# Residue replacements in a minibinder against a Paenibacillus GGDEF domain-containing protein

The target is a GGDEF domain-containing protein from an unclassified Paenibacillus.

Target sequence: MATALDTFIKQTEQYTNNLAREALIDPLTGLLNRRNLEKLMKQWMFESEEFTLLIMDIDRFKIINDTYGHNTGDIILIHLAALLQNTVRKDDICFRFGGEEFVVLIKGTPLSEAYALSEKIRIAFETNENPIGKTCTLSLGLAHYPSQAEEPTELLKLADQALYEAKRRGRNQSCVFE

Starting binder sequence: MAQAAKFVAAPLREVFSEEAEKLGLKKEFKKALKEKKKELEEIVDEVTDDSTDEDLLEMAQRYRAALADILRELAQ

Folding the sequences together gives this model.
């Protein structure tokens, strides 16, 4: 006879299969998709984990697509995704948030260190060789938990406001929500 | 693929933590997770960016089994 605990544990086998089989990955970039960002933030907030949400947008991406075609745009997205994965630390998590928008959750660091990482990403994207041979830049916005927000949607909204400010100030820069 | 492994691990910890709470073992389970943190992280780290979907599934089941072992030991 299975105990109630044994029954629970057996039920987790199917749950685990379903979780792993559900594609949580953006097929173009291999990053996590937007659907799971809020869930992970809730988990880290529940665990009382300090983190920074970094949201970024490729400057003038529509012009890149209009000039070089969508296949070239996709190549730039793949390039940025690889750059992010090669730049962030083991515990940091990268997401494709939208068409040309990406998010990084930067775990366990103060805002000043997250800002330094944001600048490292921005500079690398501008200066590193890319597949189209033309300079591309990023605008980035940051917001920190727990100092600036208590809920995932609020944190994302604040980071998005900072991103908007980066674009307003002339693009190709990182802004922290104030 | 390595990022997906971390995403799979977190919901599993939450589901086992909820069951531990129902059993009155919430504090003990949290303590055991901290004590086994390195072991649990090593399981997640088996999945790399070159890993397949099957590798992800195998890691997820090993991670679930490790959490299950922890909870069974506490419930004895």
């Amino acid at each position: 006879m299975a105990t109630a605990l044994d029954t629970f544990i057996k039920q987790t086998e199917q749950y685990t299969n379903n979780l792993a089989r559900e594609a949580l990955i953006d097929p173009l970039t291999g990053l996590l998709n937007r659907r799971n960002l809020e869930k992970l933030m809730k988990q880290w907030m529940f665990e009382s984990e300090e983190f920074t949400l970094l949201i970024m947008d490729i400057d003038r991406f529509k012009i890149i697509n209009d000039t070089y075609g969508h296949n070239t745009g996709d190549i730039i997205l793949i390039h940025l995704a690889a750059l992010l994965q090669n730049t962030v630390r083991k515990d940091d998590i990268c997401f494709r948030f939208g068409g040309e928008e990406f998010v990084v959750l930067i775990k366990g660091t103060p805002l000043s260190e997250a800002y330094a990482l944001s600048e490292k990403i921005r500079i690398a994207f501008e200066t590193n060789e890319n597949p189209i041979g033309k300079t591309c830049t990023l605008s980035l916005g940051l917001a920190h938990y727990p100092s600036q927000a208590e809920e995932p949607t609020e944190l994302l909204k604040l980071a998005d406001q900072a991103l908007y400010e980066a674009k307003r100030r002339g693009r190709n820069q990182s802004c922290v929500f104030e | 693929m390595a990022q997906a492994a971390k995403f799979v691990a977190a919901p599993l910890r939450e589901v086992f933590s909820e069951e531990a709470e129902k059993l009155g073992l919430k504090k003990e389970f949290k303590k055991a997770l901290k004590e086994k943190k390195k072991e649990l992280e090593e399981i997640v780290d088996e999945v790399t960016d070159d890993s397949t979907d099957e590798d992800l599934l195998e890691m997820a089941q090993r991670y679930r089994a490790a959490l299950a072992d922890i909870l069974r030991e506490l419930a004895q």

Nothing here is measured in a laboratory: structures and outcomes alike are computed predictions.

## 1. Lys6Leu, Glu14Phe

Swapping in Lys6Leu and Glu14Phe is predicted to give a far weaker binder than the starting design. Originally, binder Lys6 hydrogen-bonds to the backbone of target Lys90 and rests against target Ile93, while binder Glu14 grazes target Gln43. The mutant cannot be placed reliably, so contacts offer no explanation. The starting design remains the running best.

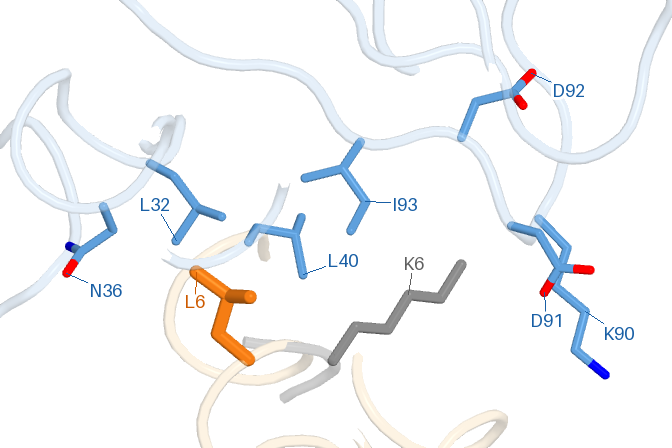
Lys6Leu overlaid on the earlier pose, with the old side chain gray, the new one orange and target residues, including Lys90 and Ile93, blue. Throughout, dashed lines are the polar contacts of just the one model drawn; the discussion ignores those that don't recur across predictions.

## 2. Pro11Gln, Glu14Phe, Lys30Leu

Our model estimates that Pro11Gln, Glu14Phe and Lys30Leu greatly diminish binding. Beforehand, binder Pro11 lies against target Leu19, and Lys30, on binder helix 2, has no stable partner. With no dependable bound structure, the cause is unclear, and the mutant is dropped.

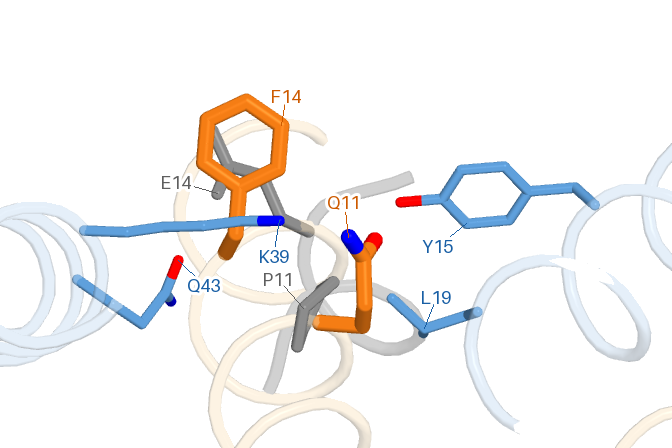
Pro11Gln and Glu14Phe overlaid on the earlier pose, near target Leu19 and Gln43.

## 3. Phe7Tyr, Leu23Glu

By the model's reckoning, the Phe7Tyr and Leu23Glu mutant binds far more weakly than the running best, and it is discarded. Binder Phe7 sits among target Leu24, Leu32 and Asn36, and binder Leu23 brushes target Leu5. Added polarity beside these leucines may be costly, but the mutant's placement is too uncertain to tell.

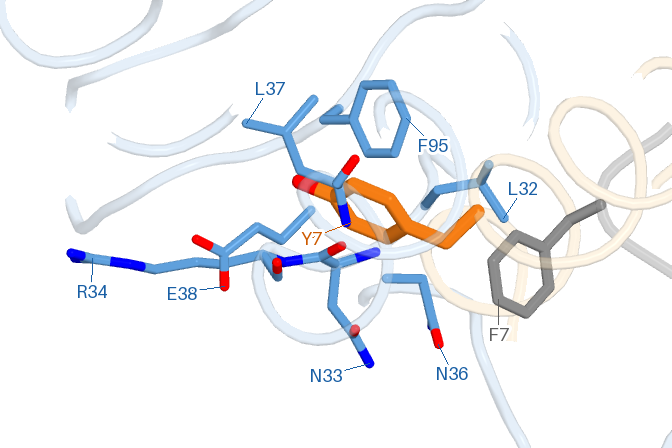
Phe7Tyr overlaid on the earlier pose, near target Leu32 and Asn36.

## 4. Lys6Leu, Pro11Gln, Arg62Lys

Where Lys6Leu, Pro11Gln and Arg62Lys are made, predicted affinity is essentially preserved. Binder Leu6 keeps target Ile93 but loses the hydrogen bond to target Lys90. Binder Gln11 reaches target Lys39 as well as Leu19, and position 62 stays off the interface. Gains and losses may cancel, and the running best is unchanged.

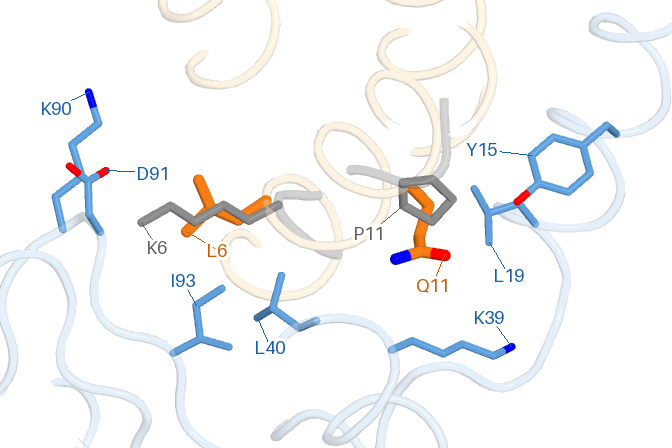
Pro11Gln and Lys6Leu with target Leu19, Lys39, Lys90 and Ile93.

## 5. Leu57Phe, Leu71His

Against the running best, Leu57Phe and Leu71His are predicted to make a much poorer binder. On binder helix 3, Leu57 meets target Asn17 and Ala20, and Leu71 meets target Leu5. Extra bulk or polarity could spoil these fits, though no trustworthy structure shows it. Neither replacement is kept.

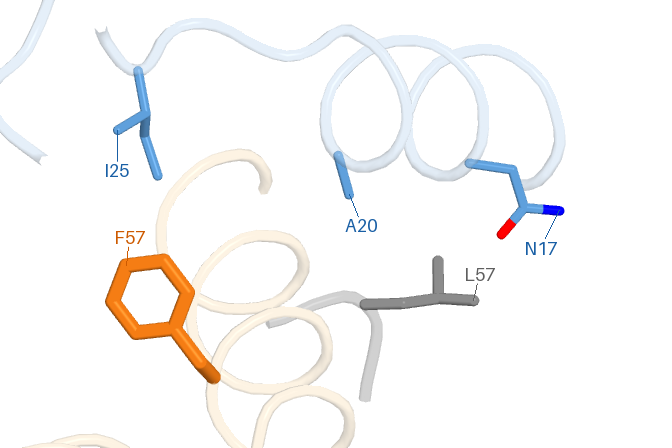
Leu57Phe overlaid on the earlier pose, near target Asn17, Ala20 and Ile25.

## 6. Pro11Gln, Glu14Phe

Swapping in Pro11Gln and Glu14Phe is expected to give a stronger binder, which becomes the running best. Binder Gln11 retains target Leu19, while binder Phe14 lies against target Gln43 and Phe46, where glutamate only grazed Gln43. Aromatic packing and removal of a helix-straining proline may both help. Mutant 2 differs only by Lys30Leu, which implicates that replacement in that particular sequence.

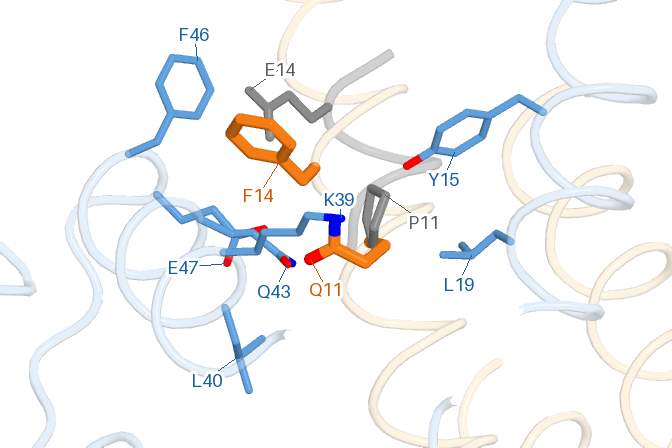
Pro11Gln and Glu14Phe with target Leu19, Gln43 and Phe46.

## 7. Ala4Ser, Glu19Ile, Glu41Asp

Our model estimates that Ala4Ser, Glu19Ile and Glu41Asp diminish binding, so none is retained. Binder Ser4 only skims target Leu24, where alanine sat snugly, and the shorter Asp41 loses a salt bridge to target Lys90. Binder Ile19 still meets target Phe8, but binder Val15 and Phe16 no longer do. Any of these losses could contribute.

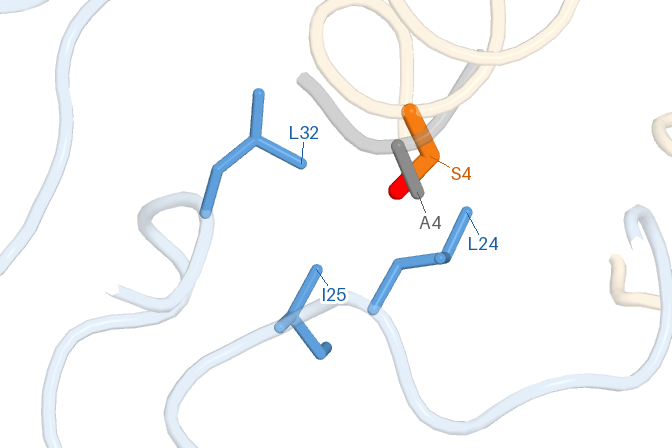
Ala4Ser with target Leu24, Ile25 and Leu32.

## 8. Lys6Leu, Ser17Gly

By the model's reckoning, the Lys6Leu and Ser17Gly mutant binds more strongly than the running best, which it replaces. Binder Leu6 gives up hydrogen bonds to the backbone of target Lys90 and Asp92 but stays against target Ile93. Binder Gln3 now touches that isoleucine too and bonds to the target Asp92 backbone, perhaps compensating. Binder Gly17, like serine, hardly meets the target. Neither replacement can be credited alone.

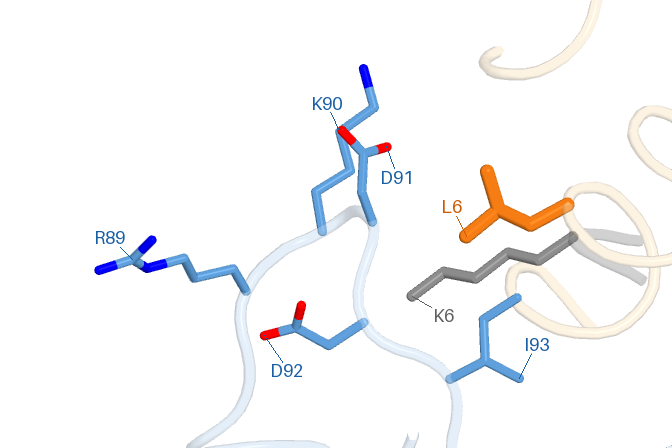
Lys6Leu with target Lys90, Asp92 and Ile93.

## 9. Lys30Leu, Glu41Asp

Where Lys30Leu and Glu41Asp are made, predicted affinity falls sharply. In the running best, binder Lys30 leans on target Glu47, and binder Glu41 has no lasting contact. The mutant has no reliable bound arrangement to explain the fall and is set aside.

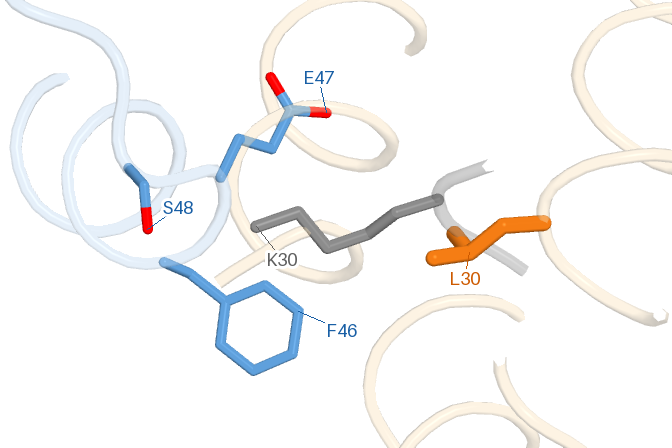
Lys30Leu overlaid on the earlier pose, near target Phe46, Glu47 and Ser48.

## 10. Ala10Val, Gln61Lys, Ala75Trp

Against the running best, Ala10Val, Gln61Lys and Ala75Trp are predicted to yield a poorer binder and are not kept. Binder Val10 adds contact with target Leu40, and binder Trp75 covers target Met1 and Leu5. However, binder Lys61 loses glutamine's hydrogen bonds to target Asn17 and the Glu13 backbone, which may outweigh the added packing.

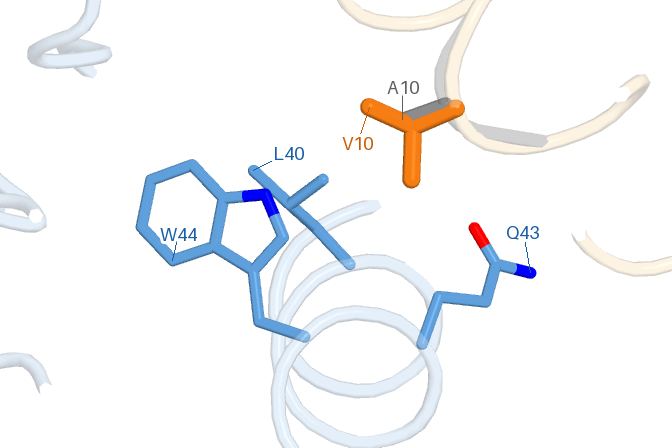
Ala10Val with target Leu40, Gln43 and Trp44.

## 11. Arg62Lys, Glu73Lys

Swapping in Arg62Lys and Glu73Lys is expected to leave an about equally good binder. Neither helix 3 position engages the target steadily before or after, which probably explains why even a charge reversal is tolerated. The running best stands.

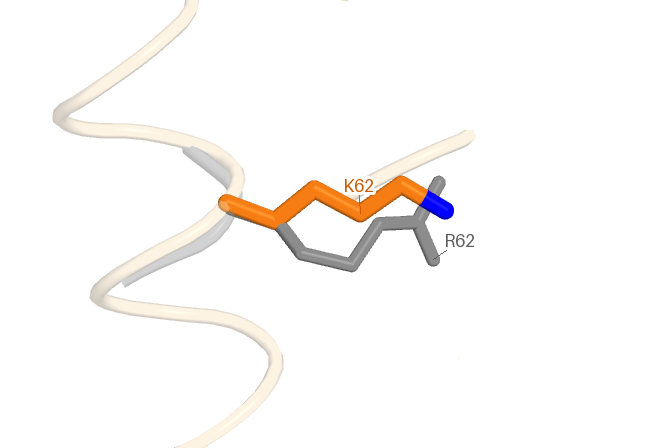
Arg62Lys, with no target residue near enough to draw.

## 12. Leu6Asp, Arg64Phe, Arg72Lys

Our model estimates that Leu6Asp, Arg64Phe and Arg72Lys greatly diminish binding. Binder Asp6 nearly lets go of target Ile93, and binder Lys72 lacks arginine's salt bridge to target Asp6. Binder Phe64 adds target Ile9 and Thr16 to its contacts, but nearby Gln61 loses its hold on target Glu13 and Thr16. The damage may be shared, and the mutant is discarded.

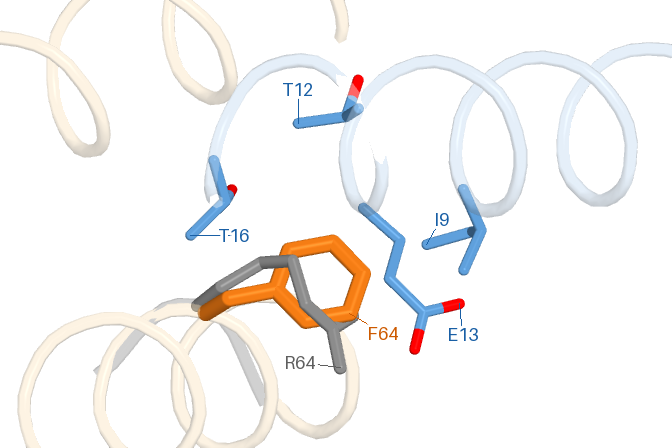
Arg64Phe with target Ile9, Thr12, Glu13 and Thr16.

## 13. Gln11Tyr, Leu33Arg, Asp45Glu

By the model's reckoning, the Gln11Tyr, Leu33Arg and Asp45Glu mutant binds more weakly, so the running best stays. Binder Tyr11 gains target Tyr15, which binder Leu12 loses, and forfeits a hydrogen bond to the target Lys39 backbone. Binder Arg33 takes over Arg13's salt bridge to target Glu47, while binder Glu45 keeps the bridge to target Lys90. The new contacts seem mostly to displace existing ones.

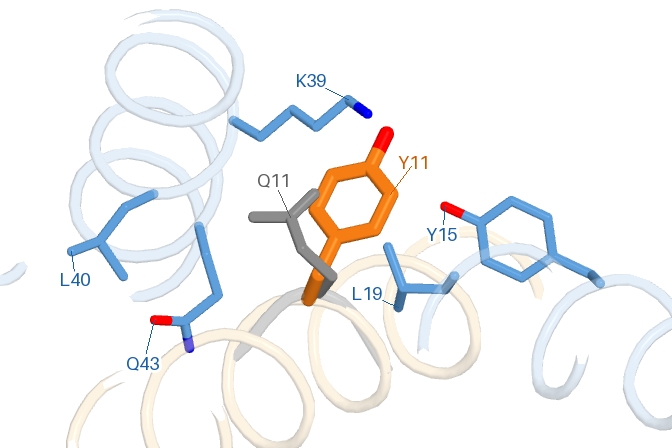
Gln11Tyr with target Tyr15, Leu19 and Lys39.

## 14. Arg13Tyr, Arg72Pro

Where Arg13Tyr and Arg72Pro are made, modelled affinity drops, and neither is carried forward. Binder Tyr13 touches target Glu47 without arginine's charge pairing. Binder Pro72 meets target Leu5 and Ile9 but cannot bridge to target Asp6. The lost salt bridges are a plausible cause, and proline may also distort helix 3.

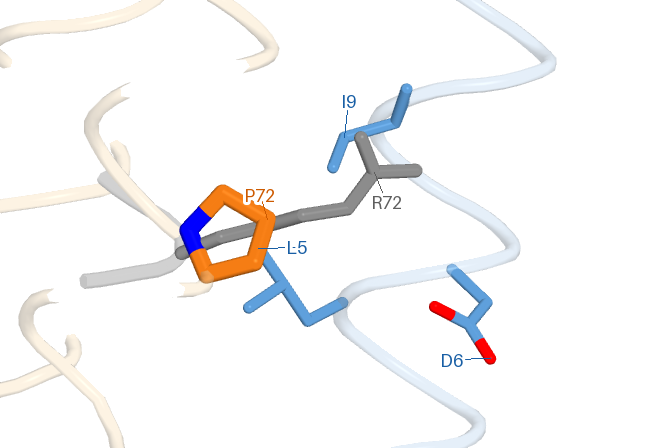
Arg72Pro with target Leu5, Asp6 and Ile9.

## 15. Leu23Phe, Arg64Ser

Against the running best, Leu23Phe and Arg64Ser are predicted to make a poorer binder and are dropped. Binder Phe23 reaches target Met1 and Ala4, while binder Ser64 trades target Thr12 and Glu13 for a hydrogen bond to target Thr16. Binder Gln61 and Arg72 lose their bonds to target Glu13 and Asp6, respectively, suggesting that Arg64 helps seat helix 3.

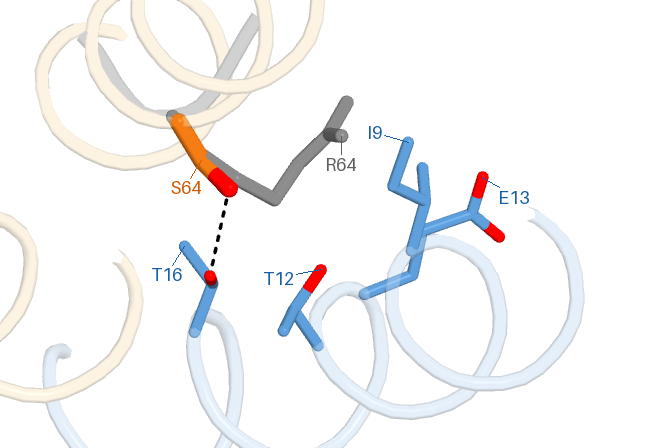
Arg64Ser with target Thr12, Glu13 and Thr16.

## 16. Gln3His, Val8Glu

Swapping in Gln3His and Val8Glu is expected to give a far weaker binder, which is not retained. Binder Gln3 hydrogen-bonds to the backbone of target Asp92 and Cys94, and binder Val8 rests on target Leu19, but neither new residue holds a contact. Histidine may not reproduce the amide's geometry, and a carboxylate probably suits the leucine poorly.

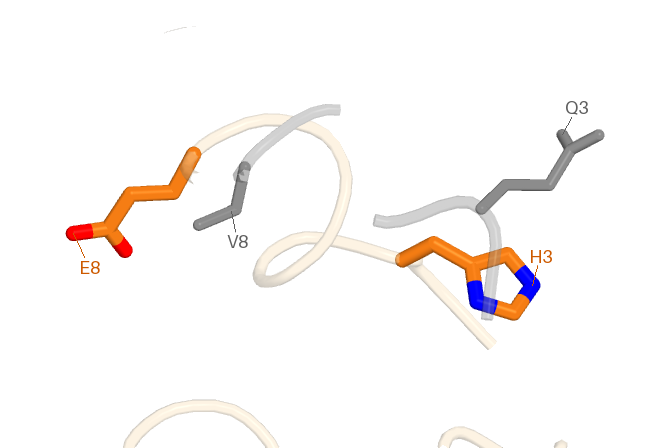
Gln3His and Val8Glu, with the old binder overlaid on the new pose and no target residue near enough to draw.

## 17. Lys30Leu, Val44Thr, Asp55Glu

Our model estimates that Lys30Leu, Val44Thr and Asp55Glu greatly boost binding, making this the running best. Binder Leu30 only brushes target Phe46 and Glu47, where lysine leaned on the latter, and positions 44 and 55 still lack stable partners. Elsewhere, binder Arg64 gains hydrogen bonds to target Thr12 and the Ile9 backbone, and binder Leu23 meets target Met1. The replaced residues' own contacts do not explain the gain. Given mutants 2 and 9, the effect of Leu30 appears to depend on context.

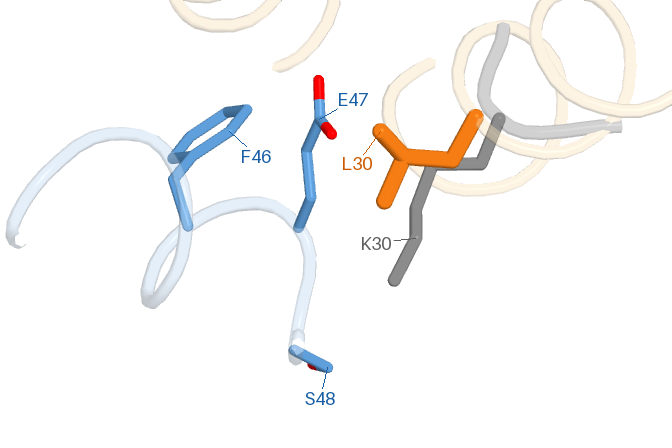
Lys30Leu with target Phe46, Glu47 and Ser48.

## 18. Glu41Val, Asp45Glu

By the model's reckoning, the Glu41Val and Asp45Glu mutant binds about as well as the running best, which stays in place. Binder Val41 sheds only a marginal contact with target Lys90, and binder Glu45 preserves the salt bridge to it, so either acid seems to serve at position 45. Binder Arg64 loses its new hydrogen bonds at no evident cost.

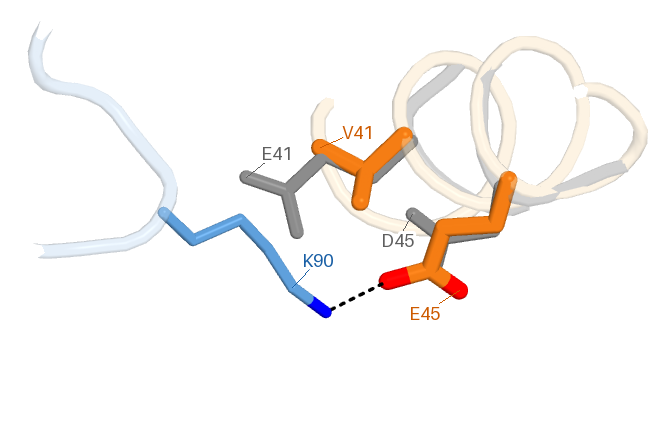
Asp45Glu and Glu41Val with target Lys90.

## The final design and what the target wants

Mutant 17 is the best overall, with a confidently modelled interface and far better predicted binding than the start. It carries Lys6Leu, Pro11Gln, Glu14Phe, Ser17Gly, Lys30Leu, Val44Thr and Asp55Glu.

Final binder sequence: MAQAALFVAAQLRFVFGEEAEKLGLKKEFLKALKEKKKELEEITDEVTDDSTDEELLEMAQRYRAALADILRELAQ

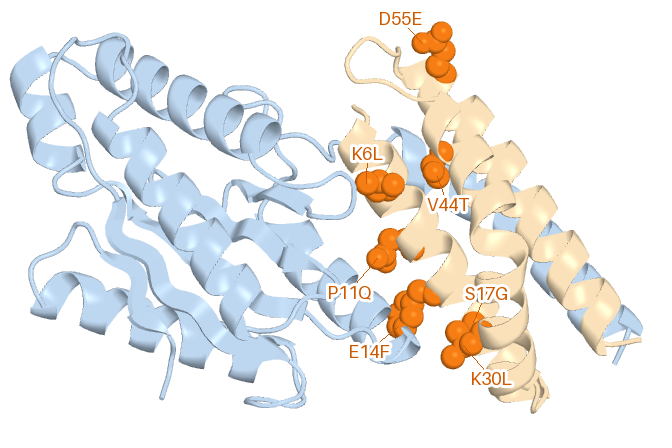
The final complex, with the target pale blue, the binder pale orange and side chains that differ from the start as orange spheres.

The predictions favor a largely hydrophobic face on binder helix 1: Leu6 against target Ile93, Phe7 among target Leu24, Leu32 and Leu40, Val8 on target Leu19, and Phe14 on target Gln43 and Phe46. Binder Leu12, Val15 and Phe16, never varied, cover the patch around target Phe8 and Tyr15.

They also favor glutamines at binder positions 3, 11 and 61, which hydrogen-bond to the target backbone, and a long arginine at 64. Binder Arg13, Arg72 and an acid at 45 complement target Glu47, Asp6 and Lys90, respectively.

The predictions disfavor polar or charged groups at the hydrophobic contacts, and extra packing bought at the expense of the glutamine hydrogen bonds or arginine salt bridges. Because replacements come in groups, these preferences remain inferences, and a replacement such as Lys6Leu or Lys30Leu is best judged in more than one combination.